# Substitutions in a nanobody designed against a Nocardia recombinase family protein

Target, a recombinase family protein from Nocardia: MSYAFTCIPLAYGYVRTDLVAPQRLAETVARLTAAAADHGHELATVFYEDSPQSAALPEAFAELTIECRRSGAHTVFTLPGHLGGMAIPRICLLDFLAARGNAHVWELSS

Starting nanobody, numbered sequentially along its chain: EVQLVESGGGVVQPGGSLRLSCAASGFTSDDYMDYWYRQAAGIERELIATIYSDGSTRYVDSVKGRFTISRDNSENTMYLQMNSLRAEDTGLYYCARLDFGDIIYLYWGQGTLVTVSS

A model of the two together, with the target as the first chain:
Amino acid sequence: MSYAFTCIPLAYGYVRTDLVAPQRLAETVARLTAAAADHGHELATVFYEDSPQSAALPEAFAELTIECRRSGAHTVFTLPGHLGGMAIPRICLLDFLAARGNAHVWELSS
Amino acid sequence: EVQLVESGGGVVQPGGSLRLSCAASGFTSDDYMDYWYRQAAGIERELIATIYSDGSTRYVDSVKGRFTISRDNSENTMYLQMNSLRAEDTGLYYCARLDFGDIIYLYWGQGTLVTVSS
């Protein structure tokens, strides 16, 4: 039988580029990919964000949320601190992702 | 001009109650999430309560069972009912709105002070 049961659920990654040295970015993506696989997901793509200073929703986070809604992906893998330190608090970002993307975040261990 | 204005703060004894109000004006979207945050001296703001666009609510453990967030859409006002107040509830209380307008934007009020002391 070749129904959807053989499809591995997709997930996405989210990375703040200001928090990762450029030479370590490939390693960071590999860590997210491995974490997704360990949780039964295929990491489809990684959304990259600079640290915006306005209270507007960060652009890559908005795109990530739209894609979660569109694709039905429910899990976003990210690193500790990557949802923090922005003008919009972490919990507001999580609320938006849940409400508009029907998705939640899994933060890797440091 | 969009605006959030908190009121209702004051001095209250431990075990007492207060009702905070957050009056919203100038918003044109009917789709948003509202929050109450608090900030004690020397500490970062902490989220304490959320009311979602569908009216469902969420609380942090330290206030669960004592605080109730609610909204009156006809008055464009959000509330925080605070019961069984404790000294650790002292702080500046802020309302915030994540507004789902043309630009999704987080707005903050200026805060209202709550002091719990005998």

All structures and outcomes here are computed predictions, plausible but untested by experiment.

## 1. Tyr105Trp

Tyr105, in the binder's CDR3, rests against target Ala55 and Ala56. The prediction for Tyr105Trp is probably no real difference in affinity from the starting design, which remains the reference. The larger ring also reaches target Ser54, and binder Tyr37 meets target Ile91, without evident benefit.

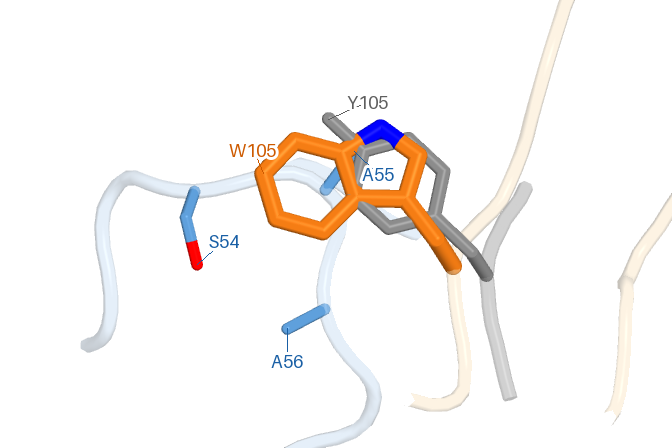
Tyr105Trp beside target Ser54, Ala55 and Ala56, with the old side chain gray, the new one orange and target residues blue. Only one of the repeated predictions is pictured each time, with dashes for its possible hydrogen bonds; some don't hold up in repeat predictions, and the text doesn't count them.

## 2. Met33Phe

Met33 in CDR1 lies against Asp95 and Ala99 on a target helix. Once Met33Phe is introduced, the nanobody is predicted to bind more tightly, and this design becomes the reference. Phenylalanine touches the same residues, so the gain may come from a rigid ring covering the helix better than a flexible chain.

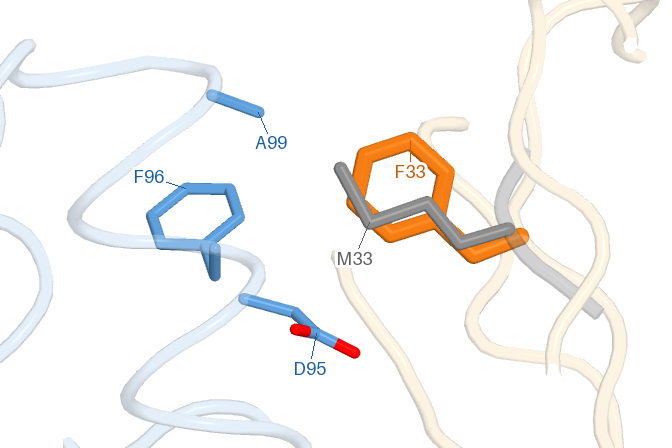
Met33Phe with target Asp95, Phe96 and Ala99.

## 3. Ile104Leu

Ile104 in CDR3 contacts target Leu57 and Phe96, and its backbone hydrogen-bonds to that of Leu57. The Ile104Leu variant's predicted engagement with the target fades, and isoleucine stays. Leucine keeps all these contacts, but isoleucine's beta-branching may better support the extended backbone that pairs with the target loop.

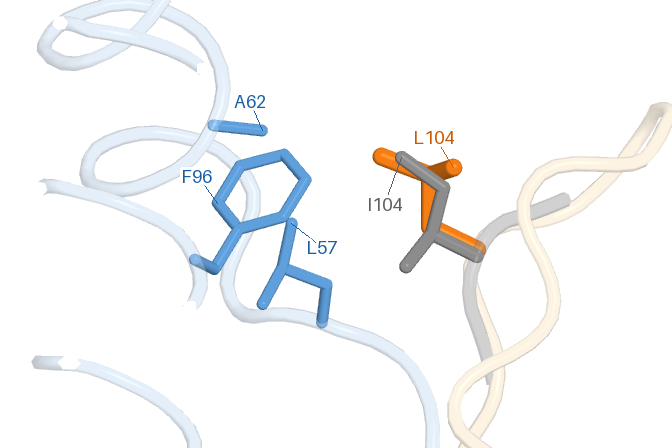
Ile104Leu with target Leu57, Ala62 and Phe96.

## 4. Tyr35Phe and Tyr52Pro

Tyr35 in CDR1 and Tyr52 in CDR2 each touch and hydrogen-bond to target Asp95, and Tyr35 also meets target Cys92. The computed result for Tyr35Phe with Tyr52Pro is a large loss of affinity, and neither is kept. The complex cannot be modelled reliably. Both hydroxyls are gone and proline may distort CDR2, but these effects cannot be separated.

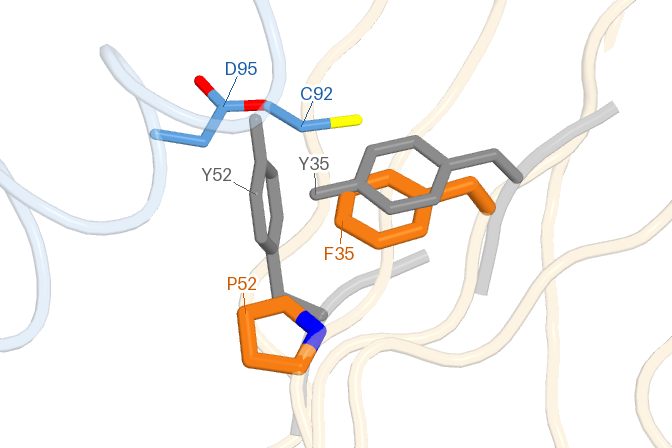
Tyr35Phe and Tyr52Pro with target Cys92 and Asp95.

## 5. Phe100Trp

Phe100 in CDR3 sits against target Phe96 and Arg100. With Phe100Trp in place, the nanobody is expected to bind more weakly than the reference. Tryptophan keeps both partners and adds target Ala99, so the contacts do not explain the loss; its bulk may fit awkwardly.

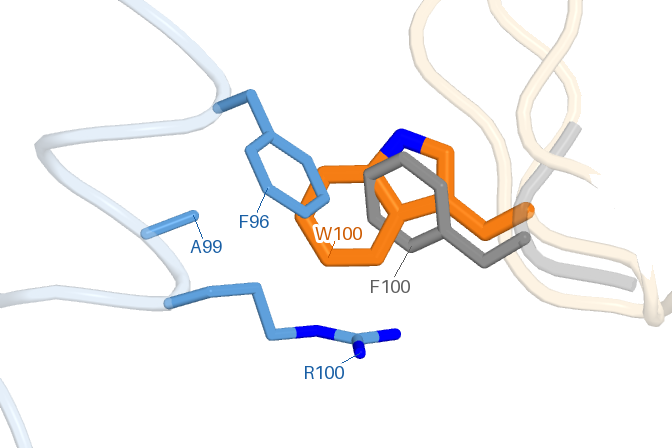
Phe100Trp with target Phe96, Ala99 and Arg100.

## 6. Phe33Tyr and Ile104Leu

Binder Phe33 covers target Asp95 and Ala99, while binder Ile104 meets target Leu57 and Phe96. With Phe33Tyr and Ile104Leu together, predicted engagement falls sharply, and the reference stands. No reliable binding geometry emerges. Ile104Leu alone costs less, which suggests that the added hydroxyl at position 33 is also unfavorable, at least in this combination.

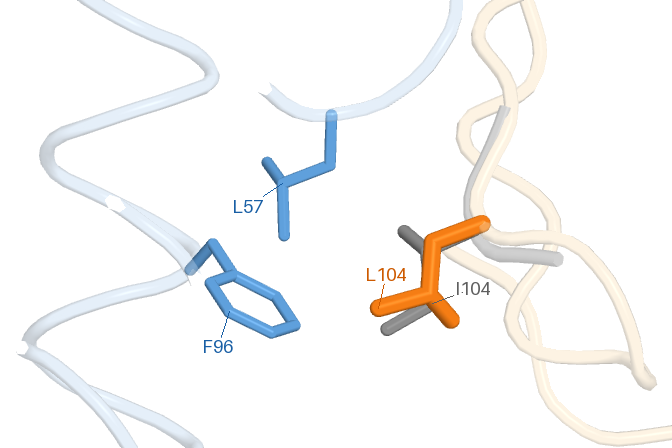
Ile104Leu with target Leu57 and Phe96.

## 7. Tyr105Arg

Tyr105Arg puts a positive charge where the binder's tyrosine touches target Ala55 and Ala56. The prediction is essentially unchanged affinity, so tyrosine is retained. Arginine contacts both alanines, probably using its aliphatic stem in place of the ring.

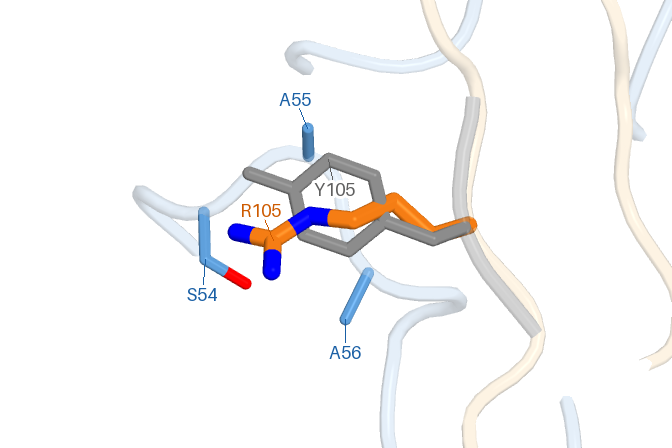
Tyr105Arg with target Ser54, Ala55 and Ala56.

## 8. Tyr105Phe

Tyr105Phe removes the hydroxyl from the binder ring lying on target Ala55 and Ala56. Once it is introduced, modelled binding is neither tighter nor weaker, and the reference is unchanged. Both contacts persist, suggesting that this stretch of target loop asks little of the side chain.

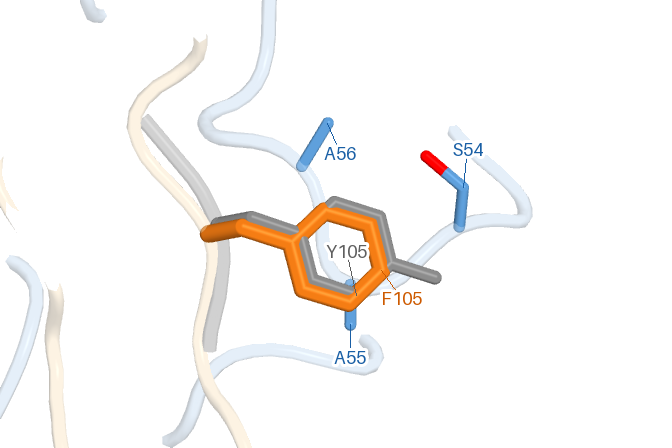
Tyr105Phe with target Ser54, Ala55 and Ala56.

## 9. Tyr52Phe

Binder Tyr52 leans on target Asp95 and hydrogen-bonds to it. The Tyr52Phe variant's predicted engagement intensifies, making it the new reference. The ring contact survives without the hydrogen bond, while Arg58 in CDR2 gains a salt bridge to Asp95 and a contact with target Ile91. Removing the hydroxyl may let this charged partner reach the carboxylate.

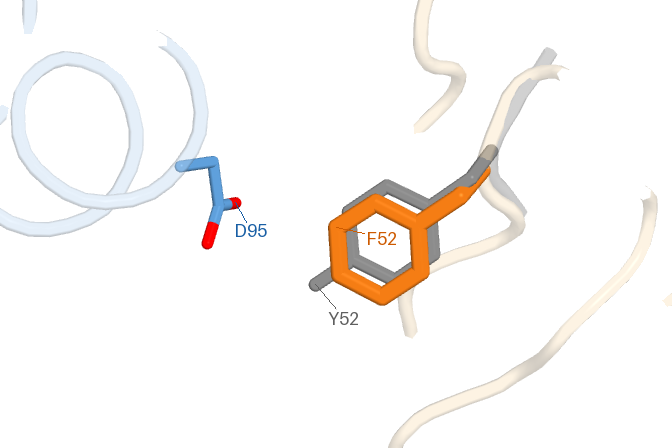
Tyr52Phe with target Asp95.

## 10. Phe52Arg

Phe52Arg replaces the binder ring resting on target Asp95 with a cation. The model points to a large loss of affinity, and phenylalanine stays. Arg52 does form a salt bridge with Asp95, but this may not repay the lost ring packing, the cost of desolvation and possible repulsion from binder Arg58.

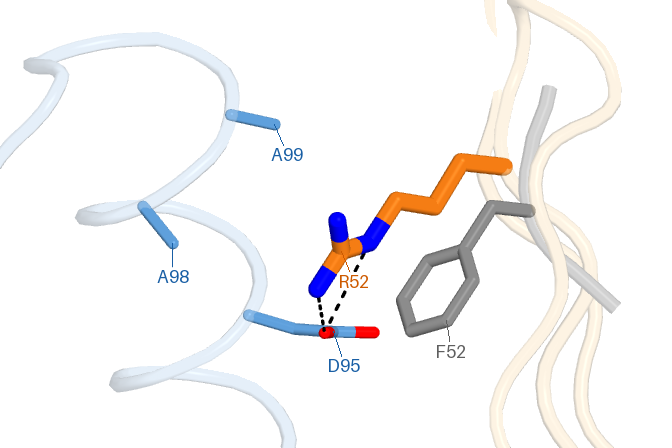
Phe52Arg with target Asp95, Ala98 and Ala99.

## 11. Ile104Phe

Binder Ile104 pairs with the backbone of target Leu57 and touches both that residue and target Phe96. Once Ile104Phe is introduced, predicted binding becomes much weaker, and the substitution is dropped. Those contacts remain, but binder Leu106 loses its backbone hydrogen bond to target Ala55. As with leucine, losing the beta-branch may matter, and the ring may also displace CDR3.

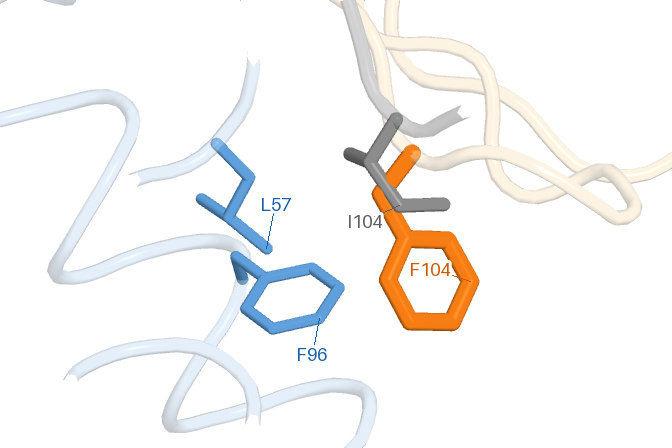
Ile104Phe with target Leu57 and Phe96.

## 12. Phe52His

Phe52His places a smaller, polar ring where the binder's phenylalanine meets target Asp95. This variant's engagement is expected to weaken relative to the reference. Histidine only grazes Asp95, consistent with a preference for a larger, nonpolar ring here.

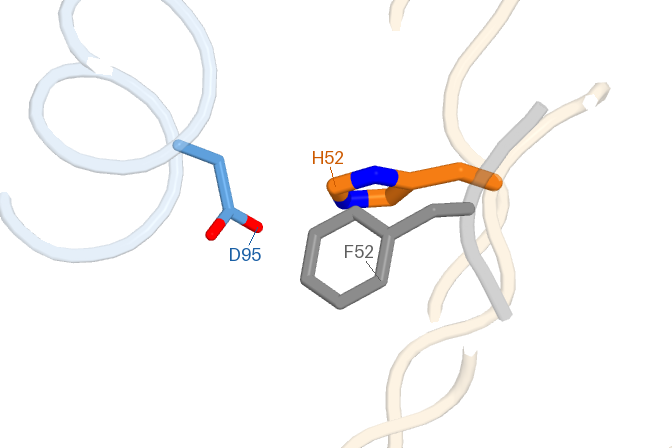
Phe52His with target Asp95.

## 13. Phe100Met and Tyr105Ile

In CDR3, Phe100 contacts target Phe96 and Arg100, and Tyr105 contacts target Ala55 and Ala56. Phe100Met with Tyr105Ile makes no real difference to computed affinity, and neither is carried forward. Met100 touches only Phe96, Ile105 keeps both alanines, and binder Leu106 loses its backbone bond to Ala55. These losses are either cheap or offset, so that bond alone may not explain the Ile104Phe result.

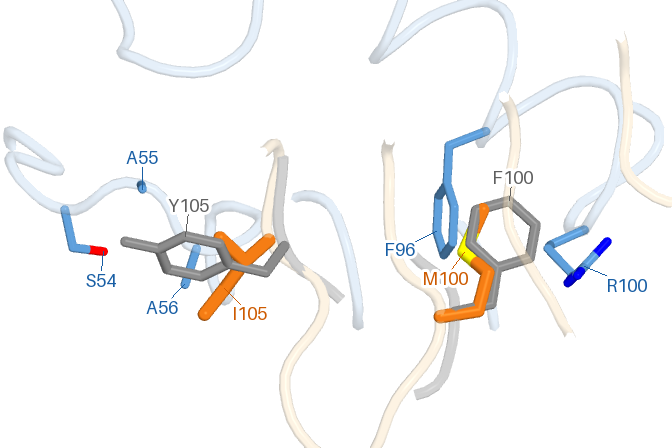
Phe100Met and Tyr105Ile with target Ser54, Ala55, Ala56, Phe96 and Arg100.

## 14. Tyr105Thr and Leu106Phe

Binder Tyr105 lies on target Ala55 and Ala56. In the reference, its neighbor Leu106 bonds to the Ala55 backbone and touches target Ile88 and Pro89. Once Tyr105Thr and Leu106Phe are introduced, predicted binding tightens, and both enter the reference.

Phe106 keeps leucine's interactions and reaches target Cys92, Thr105 touches only Ala55, and binder Arg58 loses contact with target Ile91. Fuller hydrophobic packing at position 106 is a plausible cause, but neither substitution is tested alone.

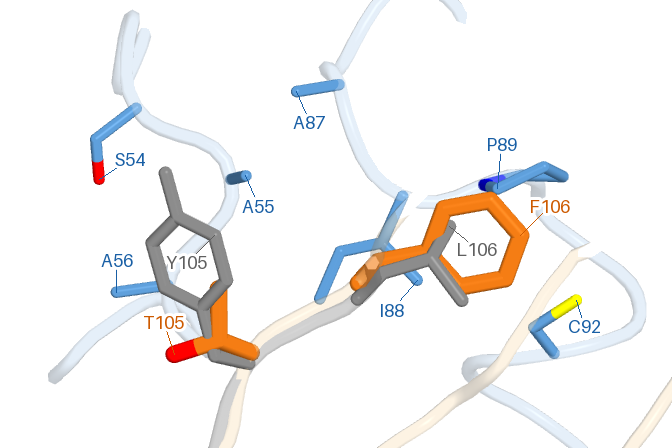
Tyr105Thr and Leu106Phe with target Ala55, Ala56, Ile88, Pro89 and Cys92.

## 15. Phe52Lys and Ile103Leu

Binder Phe52 rests on target Asp95, while Ile103 in CDR3 just brushes target Ala56. With Phe52Lys and Ile103Leu, modelled engagement fades, and both are set aside. Lysine scarcely reaches Asp95 and Leu103 makes no persistent contact, although binder Tyr35 gains packing against Asp95. Loss of the ring would fit the other results at position 52, but Ile103Leu may contribute.

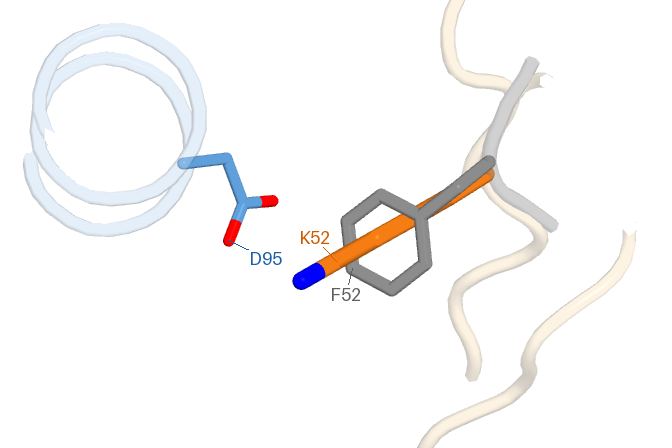
Phe52Lys with target Asp95.

## 16. Leu98Val

Leu98 in CDR3 presses against target Phe96. The prediction for Leu98Val is a large drop in affinity, so leucine stays. Valine appears too short to hold contact with the target, probably leaving a hydrophobic gap, and the renewed contact between binder Arg58 and target Ile91 does not compensate.

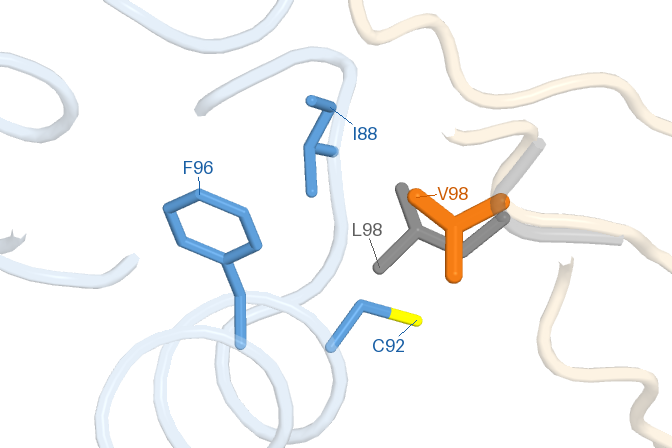
Leu98Val with target Ile88, Cys92 and Phe96.

## 17. Leu98Trp

Leu98Trp enlarges the same binder side chain next to target Phe96. Once it is introduced, the nanobody is predicted to bind far more weakly than the reference. Tryptophan reaches target Leu57, Ile88, Cys92, Leu93 and Phe96, but target Asp95 loses its packing with binder Phe33 and its hydrogen bond with binder Tyr35. The indole probably overfills a space that suits leucine.

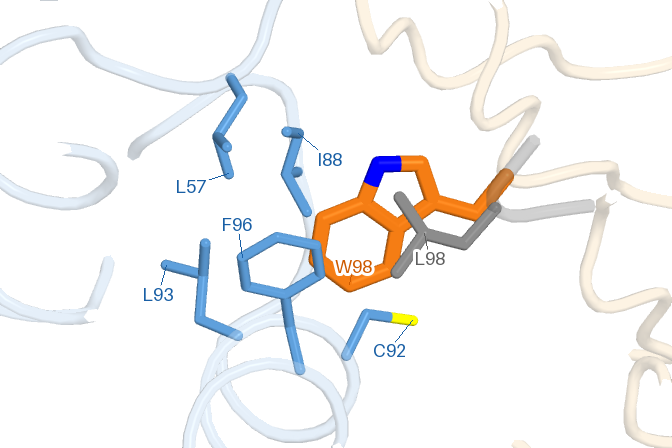
Leu98Trp with target Leu57, Ile88, Cys92, Leu93 and Phe96.

## Final design and target preferences

Design 14 is the best of the series. It carries Met33Phe, Tyr52Phe, Tyr105Thr and Leu106Phe, and is predicted to bind far better than the starting nanobody.

Final sequence: EVQLVESGGGVVQPGGSLRLSCAASGFTSDDYFDYWYRQAAGIERELIATIFSDGSTRYVDSVKGRFTISRDNSENTMYLQMNSLRAEDTGLYYCARLDFGDIITFYWGQGTLVTVSS

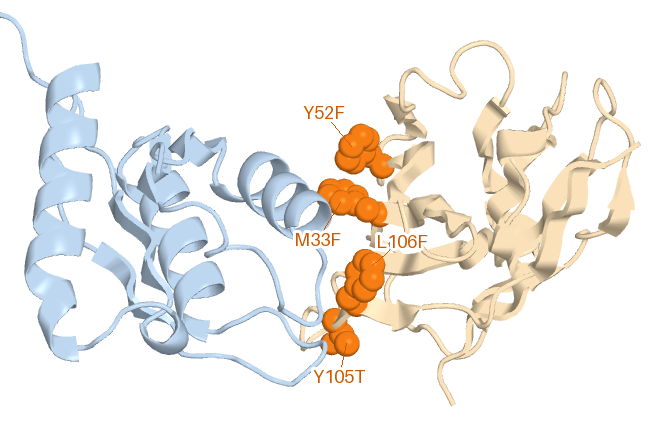
The final complex, with the target pale blue, the binder pale orange and side chains that differ from the start as orange spheres.

The predictions favor surrounding target Asp95 with phenylalanines at binder positions 33 and 52, while binder Tyr35 supplies a hydrogen bond and Arg58 a salt bridge. Around target Phe96, they favor well-fitted hydrophobic side chains: leucine at binder position 98, isoleucine at 104 and phenylalanine at 100, where methionine may also serve.

Binder residues 104 and 106 pair with the backbone of target Leu57 and Ala55. Phenylalanine at 106 is favored together with threonine at 105, an otherwise tolerant position. Binder Asp31 forms a salt bridge with target Arg100, and framework Tyr37, Leu47 and Trp108 cover target Pro89 and Ile91, though none of these is varied.

The predictions argue against shrinking or enlarging binder Leu98, leucine or phenylalanine at 104, tryptophan at 100, basic residues or histidine at 52, and probably tyrosine at 33. Extra contacts or a new salt bridge do not by themselves improve predicted binding, and side-chain fit appears to matter more.